# Shaping a minibinder for a Bacillota NUDIX hydrolase

The target is a NUDIX hydrolase from Bacillota, a member of an enzyme family known for cleaving nucleoside diphosphate derivatives.

Target sequence: MTTPTPRHVFEVFTLGFLVRDGQVLLLERRKPPNAGRWNAPGGKLEAGEDPIQGVVREFAEETGLVLQDPVLRAILCFHELDGRWRPQMIYTFLARRATGDLLASDEGRLAWWPVEKVLRDPRVVGNIPLFLPRMLEAEPPFVFIAAYRGERLESYRVAPLLSPPVAVAPTPGGSGPQRGG

The binder is a 68-residue minibinder.

Starting sequence: VTVTPEEIAALLRNNTAEEAEAEATRLLARVDRAGEEALALRFVLYLLRKGVSAGKTEELFRRVFIDN

Computed backbone of the complex, before any changes:
């Protein structure tokens, strides 16, 4: 008789980075783990949602804005080495356009931050500077894997999320591989 | 090619912003663009291209990539 090995379990979240004119919309969080820190809008994925549905819903709830054409740029995988908090998988999107009117909210402040300030200001959640510059490049999406002890970053690595397309020779007027006869 | 975070910090410490930007651009073309070195180099390049001095860029880079 065998007992199945427990599966590795993540809490699943979305993050939405709306970037316009070199500025990103951030939210000051009121609740742990990032209370008092600025992060991108986002939250837990709900049952039955795909990740695009989740990021659009959360972004609208927190900001009043409806993201247009959000693109998955990264999946963040965070785990805590001593079991102090549950592992997190975060679908992380970039959008350059949104519609609607920005909310005024007592629950948390919203502000546009120049990206270079985000990279240097200690009030911003500390892992954002590690991955945000890459998200802004015209490059394939990636996985960012980070290990923590408590809130201290111990190590990180990256992995590809998509394989590059297979390169095929240009065929001006020629044919591709044929299937049988 | 590989490059460590400490080598990137030394590049920033030992060069002007213009020289550091040129060298970081050259390294980015030679490292695994899907790897950790590229994350570090893109952080540095973003700041240098915005006019941040090499010394200040090193300070910020150390905080994010070396010292937490």
């Amino acid at each position: 008789m065998t007992t199945p090995t427990p599966r590795h379990v993540f809490e699943v979240f979305t993050l939405g980075f709306l970037v316009r004119d070199g500025q990103v919309l951030l939210l000051e969080r009121r609740k742990p783990p990032n209370a008092g820190r600025w992060n991108a809008p986002g939250g837990k994925l709900e049952a039955g949602e795909d990740p695009i549905q989740g990021v659009v819903r959360e972004f609208a709830e927190e900001t009043g804005l409806v993201l247009q054409d959000p693109v998955l740029r990264a999946i963040l995988c965070f785990h805590e080495l001593d079991g102090r908090w549950r592992p997190q998988m975060i679908y992380t999107f970039l959008a350059r356009r949104a519609t609607g009117d920005l909310l005024a909210s007592d629950e948390g402040r919203l502000a546009w931050w120049p990206v270079e300030k985000v990279l240097r200001d200690p009030r911003v959640v500390g892992n954002i500077p590690l991955f945000l510059p890459r998200m802004l490049e015209a490059e394939p999406p990636f996985v960012f894997i980070a290990a923590y002890r408590g809130e201290r970053l111990e190590s990180y690595r990256v992995a590809p999320l998509l394989s590059p397309p297979v390169a095929v020779a240009p065929t001006p007027g020629g044919s591709g591989p044929q299937r049988g006869g | 090619v590989t490059v460590t975070p400490e080598e990137i910090a030394a590049l920033l410490r030992n060069n002007t912003a213009e020289e550091a930007e040129a060298e970081a651009t050259r390294l980015l073309a030679r490292v695994d663009r899907a790897g950790e070195e590229a994350l570090a180099l893109r952080f540095v390049l973003y700041l240098l291209r915005k006019g941040v001095s090499a010394g200040k860029t090193e300070e910020l880079f150390r905080r994010v990539f070396i010292d937490n």

The site on the target spans helices (including V115, E116, L119, R120, P129, L130, P133, R134 and L136), a loop carrying E137 and E139, and strands bearing F142, F144, L153 and Y156 through V158. The binder faces it mainly with helices 3 and 4.

All structures and outcomes here are computed predictions about the interface, and none has been checked by experiment. Each round makes one swap in the template, meaning the best design so far, and is judged against it.

## Round 1: R42D

Binder R42, in helix 3, lies against target R134 and forms salt bridges with target E137 and E139. What happens when it becomes aspartate?

Prediction: The variant ranks far worse, so the template stays. No reliable bound arrangement emerges. A short, negative side chain probably forfeits the packing while repelling both glutamates.

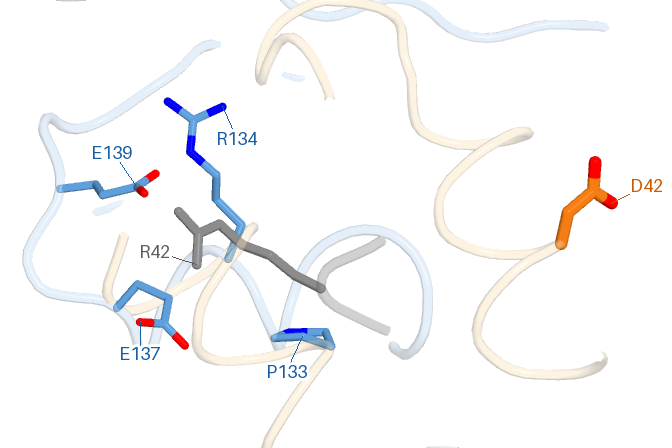
R42D laid onto the earlier pose, with the old side chain gray, the new one orange and target P133, R134, E137 and E139 blue. Here and below, any dashes link polar atoms that lie close in one sampled model; the text counts only contacts that most of the models share.

## Round 2: R42Y

How does tyrosine fare in place of the same binder arginine, beside target R134, E137 and E139?

Prediction: The swap is predicted to stabilize the complex greatly, and it enters the template. Y42 touches all three neighbors, adds target P133 and hydrogen bonds to E139. Binder L39 also reaches target F142. A broad ring with a polar tip seems to suit this surface better than either charge.

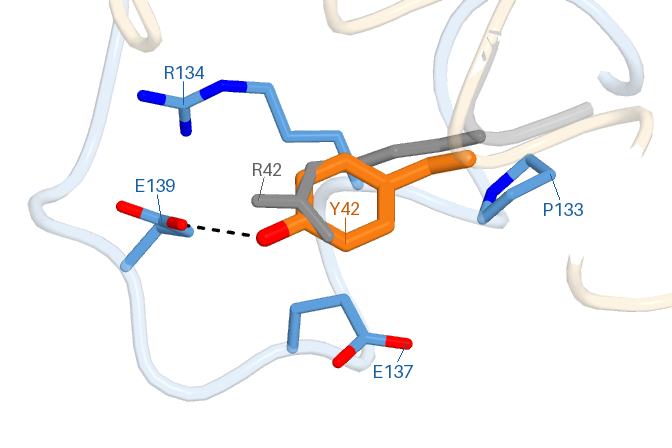
R42Y beside target P133, R134, E137 and E139.

## Round 3: F43R

Binder F43, in helix 3, rests on target L119, P129 and P133. What does arginine do here?

Prediction: A much weaker binder is expected, and F43 stays. The variant cannot be placed on the target with confidence. Leucine and prolines make a nonpolar patch that likely offers a buried charge nothing in return for the water it sheds.

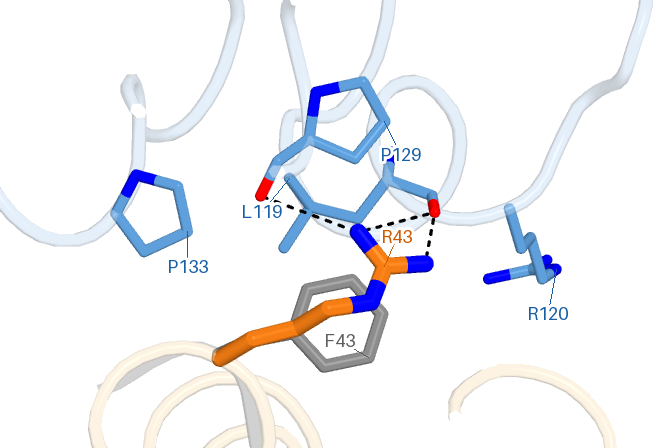
F43R with target L119, R120, P129 and P133.

## Round 4: K56E

Binder K56, in helix 4, has no consistent contact with the target. What follows from reversing its charge with glutamate?

Prediction: This design ranks better and becomes the template. E56 forms a salt bridge with target R120, while binder R63 stops packing against that arginine. The gain plausibly comes from giving R120 an oppositely charged neighbor.

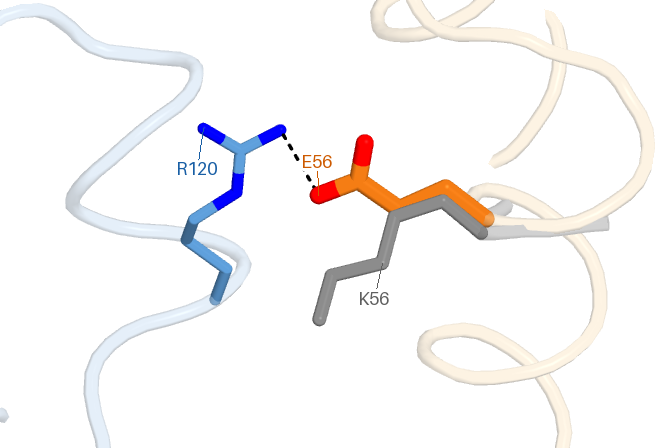
K56E and target R120.

## Round 5: K50F

Binder K50, in helix 3, only grazes target E116. How does phenylalanine compare?

Prediction: It is predicted to destabilize the complex severely, so lysine remains. There is no dependable model of the bound state, and the faint original contact does not explain so large a loss. Lysine may be useful for its positive charge near E116.

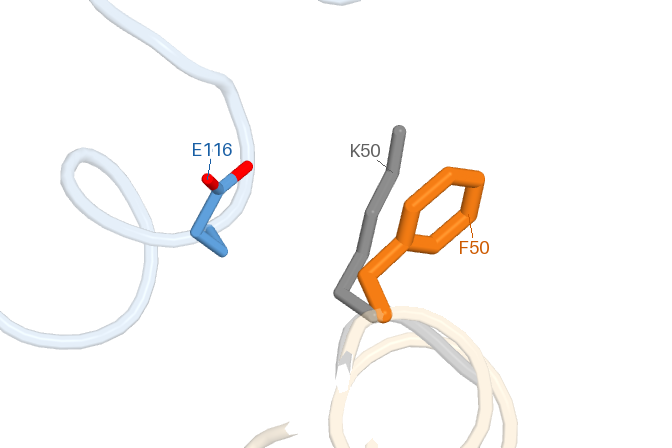
K50F laid onto the earlier pose, near target E116.

## Round 6: L39F

Binder L39, in helix 3, nestles among target R134, F142, F144, Y156 and V158. What is the effect of phenylalanine there?

Prediction: The swap ranks worse and is dropped. F39 keeps target R134, F142 and V158 and gains F131, but loses F144 and Y156. The larger, flat ring apparently matches this hollow less well than branched leucine.

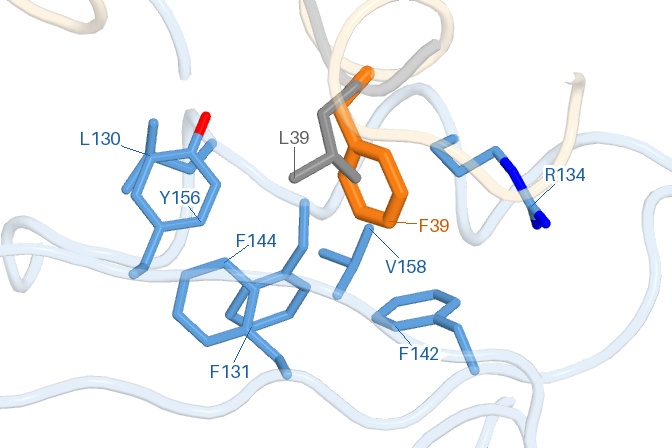
L39F among target L130, F131, R134, F142, F144, Y156 and V158.

## Round 7: L39Q

Binder L39 still sits between target R134 and the strand residues F142, F144, Y156 and V158. What if it becomes glutamine, similar in size but polar?

Prediction: The result is expected to be a far weaker binder, and leucine is retained. Q39 hydrogen bonds to target R134 and the L130 backbone and still touches Y156 and V158, but leaves both phenylalanines. Binder E36 also loses its hydrogen bond to the target V158 backbone. The new bonds probably cannot repay these losses and the cost of burying an amide.

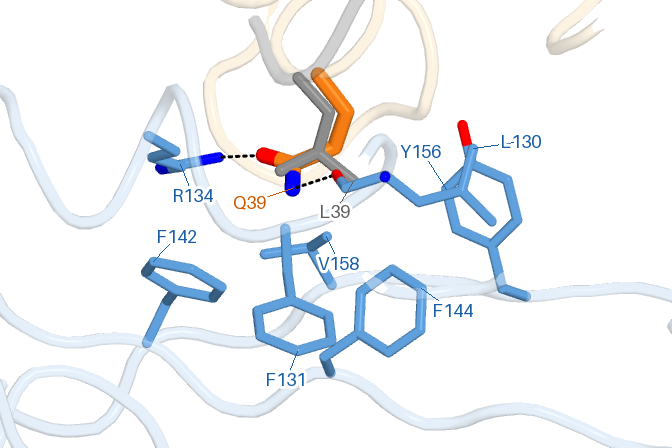
L39Q among target L130, F131, R134, F142, F144, Y156 and V158.

## Round 8: L60A

Binder L60, in helix 4, leans on target R120. What comes of trimming it to alanine?

Prediction: The swap is predicted to stabilize the complex, and it joins R42Y and K56E in the template. A60 still touches R120, and binder L47 now does too. The smaller side chain may give the target arginine room to settle against the binder.

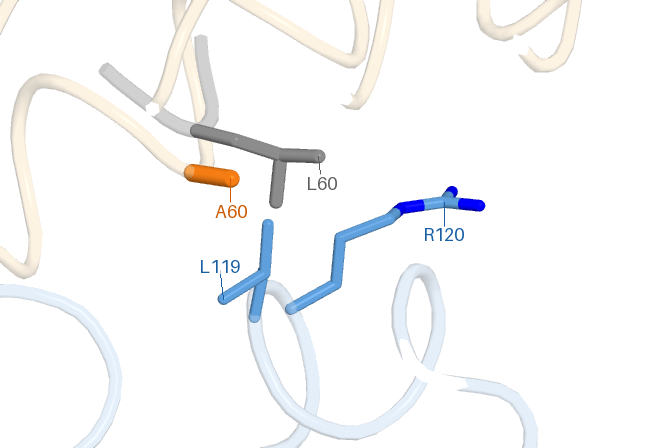
L60A near target L119 and R120.

## Round 9: R33P

Binder R33, in a loop, makes a backbone hydrogen bond to target R134 and a salt bridge with target E139. How does proline perform?

Prediction: Proline ranks worse, leaving the template unchanged. The backbone bond survives, but the salt bridge disappears. That missing charge pair is the likely cost, though proline may also constrain the loop.

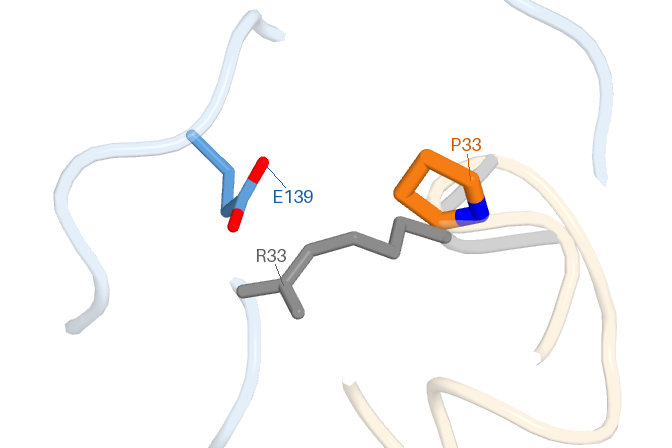
R33P and target E139.

## Round 10: F43K

Binder F43 covers target L119, P129 and P133. What happens with lysine, a flexible chain ending in a positive charge?

Prediction: Marked destabilization is predicted, and the swap is set aside. No trustworthy placement of the binder results. As with arginine, the probable trouble is trading a ring for a charge on a nonpolar surface.

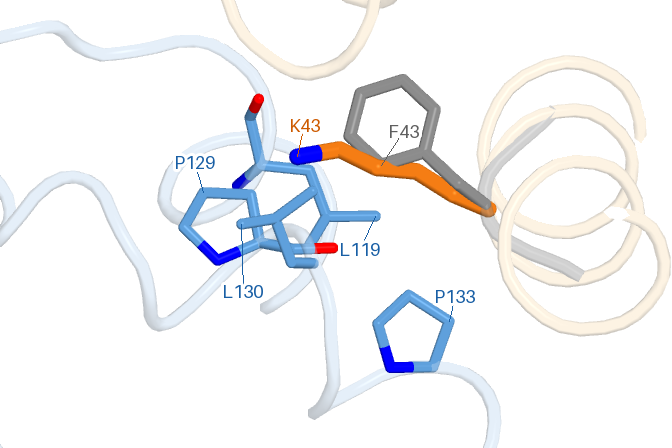
F43K laid onto the earlier pose, with target L119, P129, L130 and P133.

## Round 11: Y46I

Binder Y46, in helix 3, spreads across target V115, E116, L119 and L136. What does a swap to isoleucine bring?

Prediction: The design ranks far worse, so Y46 stays. I46 finds no lasting target contact, and the binder shifts position. Binder E36 loses its hold on target Y156, R157 and the V158 backbone. Tyrosine's reach appears to help anchor the whole helix, a job the shorter isoleucine may be unable to do.

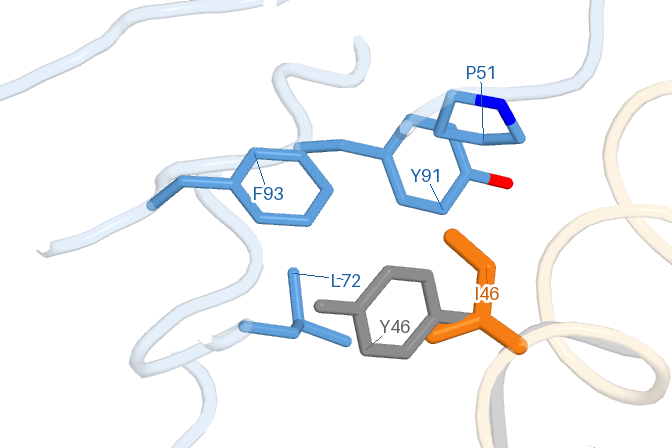
Y46I with the old binder laid onto the new pose, showing target P51, L72, Y91 and F93.

## Round 12: F43E

What if binder F43, lying on target L119, P129 and P133, becomes negatively charged glutamate?

Prediction: This variant is expected to bind much more weakly and is not kept. Its position on the target is uncertain. Since charges of both signs fare badly, the patch probably calls for a nonpolar partner.

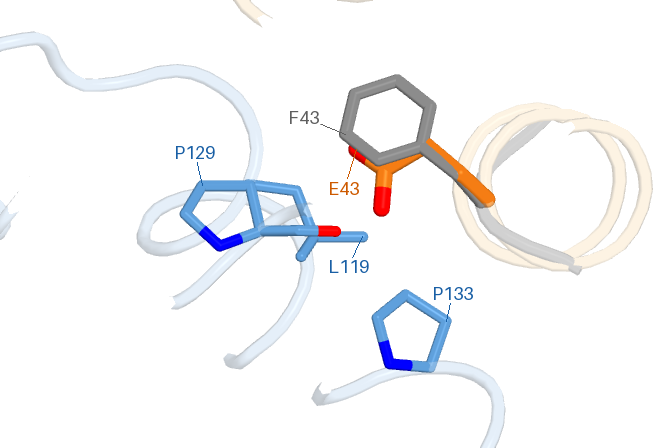
F43E laid onto the earlier pose, with target L119, P129 and P133.

## Round 13: L39Q

In the template that now includes L60A, binder L39 touches target R134, F144, Y156 and V158. How does glutamine fare in this setting?

Prediction: It ranks worse, by a smaller margin than in round 7, and L39 remains. Q39 again hydrogen bonds to target R134 and the L130 backbone while losing F144, and binder E36 again loses its bond to target V158. Binder R49 gains a salt bridge with target E137, which may soften the penalty for poorer nonpolar packing.

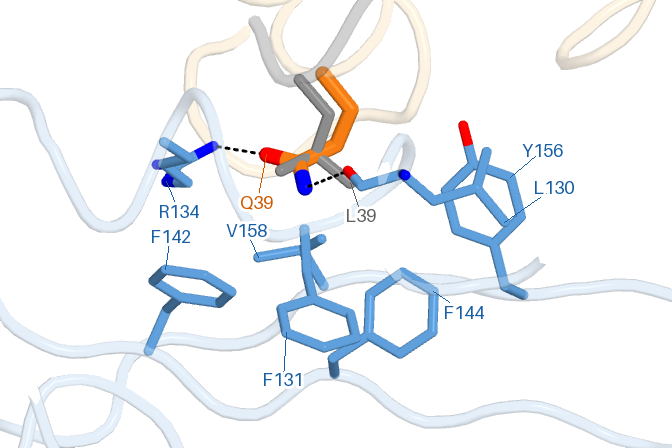
L39Q with target L130, F131, R134, F142, F144, Y156 and V158.

## Round 14: L39H

Histidine offers a compact, polar ring. What does it do in place of binder L39, against target R134, F144, Y156 and V158?

Prediction: The complex is predicted to be far less stable, so the template holds. No convincing bound structure is found. Histidine may combine the drawbacks suggested by phenylalanine and glutamine: a flat shape, and polar atoms in a largely nonpolar hollow.

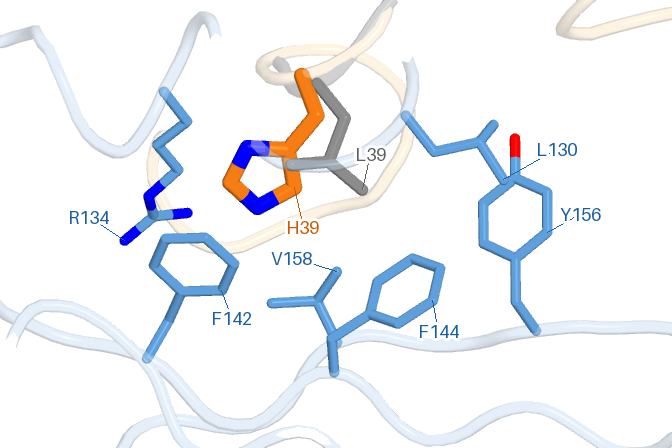
L39H laid onto the earlier pose, among target L130, R134, F142, F144, Y156 and V158.

## Round 15: F43Q

Binder F43 contacts target L119, P129 and P133. How does glutamine, polar but uncharged, compare?

Prediction: A weaker binder is expected, and phenylalanine keeps its place. Q43 touches only P133. The loss is milder than with the charged swaps, perhaps because a neutral amide is easier to bury, although it covers less of the patch than the ring does.

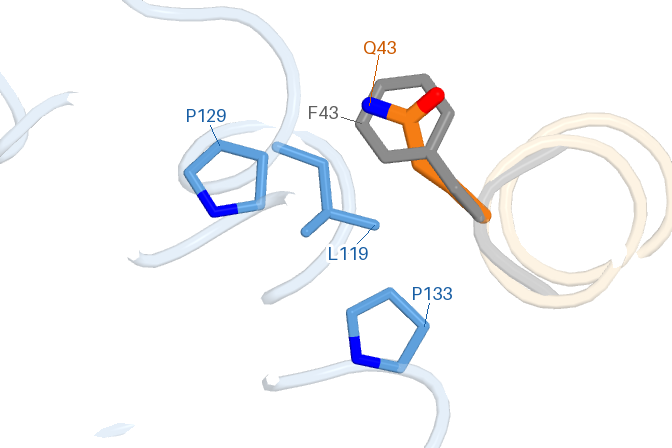
F43Q with target L119, P129 and P133.

## Round 16: N68V

Binder N68, in the loop at the chain's end, just brushes target L153. What changes with valine?

Prediction: The ranking is about level, and the template keeps asparagine. V68 makes no persistent contact with the target, suggesting that this position contributes little with either side chain.

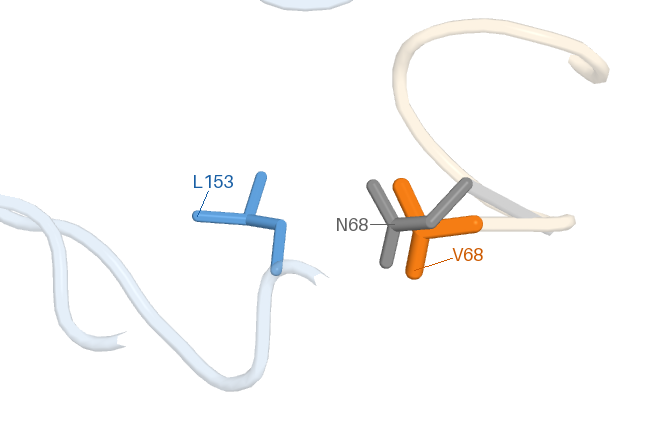
N68V near target L153.

## Round 17: L47F

Binder L47, in helix 3, sits against target E116, L119 and R120. What is the effect of enlarging it to phenylalanine?

Prediction: The swap ranks worse and is left out. F47 keeps the same neighbors, and binder R49 gains a salt bridge with target E137. However, binder K50 loses touch with target E116, and the bridge from binder E56 to target R120 breaks. The ring may crowd these nearby pairs apart.

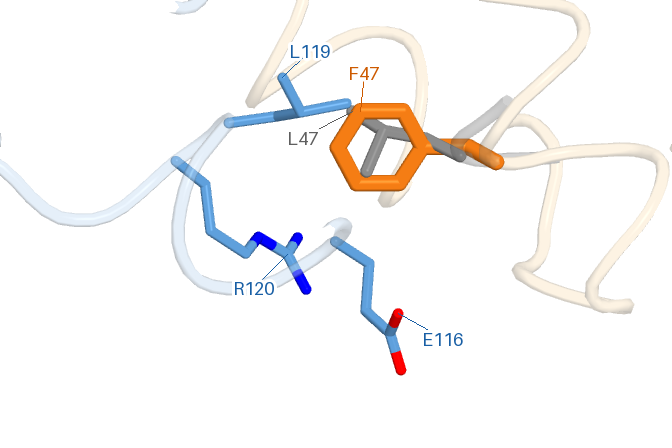
L47F beside target E116, L119 and R120.

## The best design and what the target wants

The best design carries R42Y, K56E and L60A. It ranks far better than the start, and its interface is predicted with confidence.

Final sequence: VTVTPEEIAALLRNNTAEEAEAEATRLLARVDRAGEEALALYFVLYLLRKGVSAGETEEAFRRVFIDN

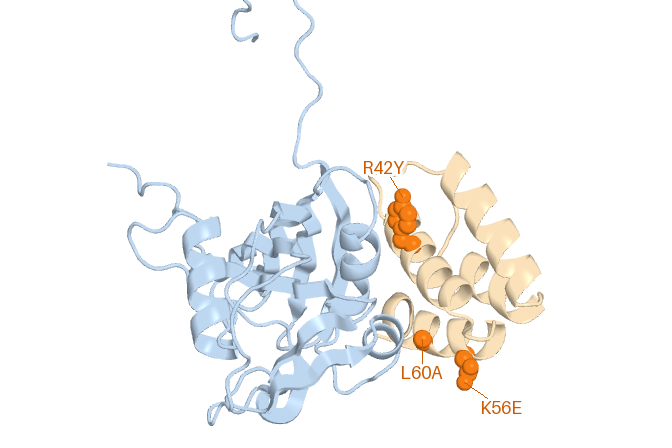
The whole final complex, with the target pale blue, the binder pale orange and the side chains changed by R42Y, K56E and L60A as orange spheres.

The predictions favor a binder whose helix 3 carries the interface with well-fitted nonpolar and aromatic side chains. That means leucine at 39 against target F144, Y156 and V158, phenylalanine at 43 over target L119, P129 and P133, and leucine at 47. Tyrosine is favored at 42, where it both packs and hydrogen bonds to target E139, and at 46, where it reaches target V115 and L136.

Around this core, the predictions favor complementary charges: binder R33 with target E139, binder K50 near target E116, and binder E56 with target R120, alongside a small residue at binder position 60. Binder E36, R63, V64 and F65 also make contacts, though no swap tests them.

They disfavor polar or charged side chains at binder positions 39 and 43, aspartate at 42, proline at 33, isoleucine at 46, and phenylalanine at 39, 47 or 50.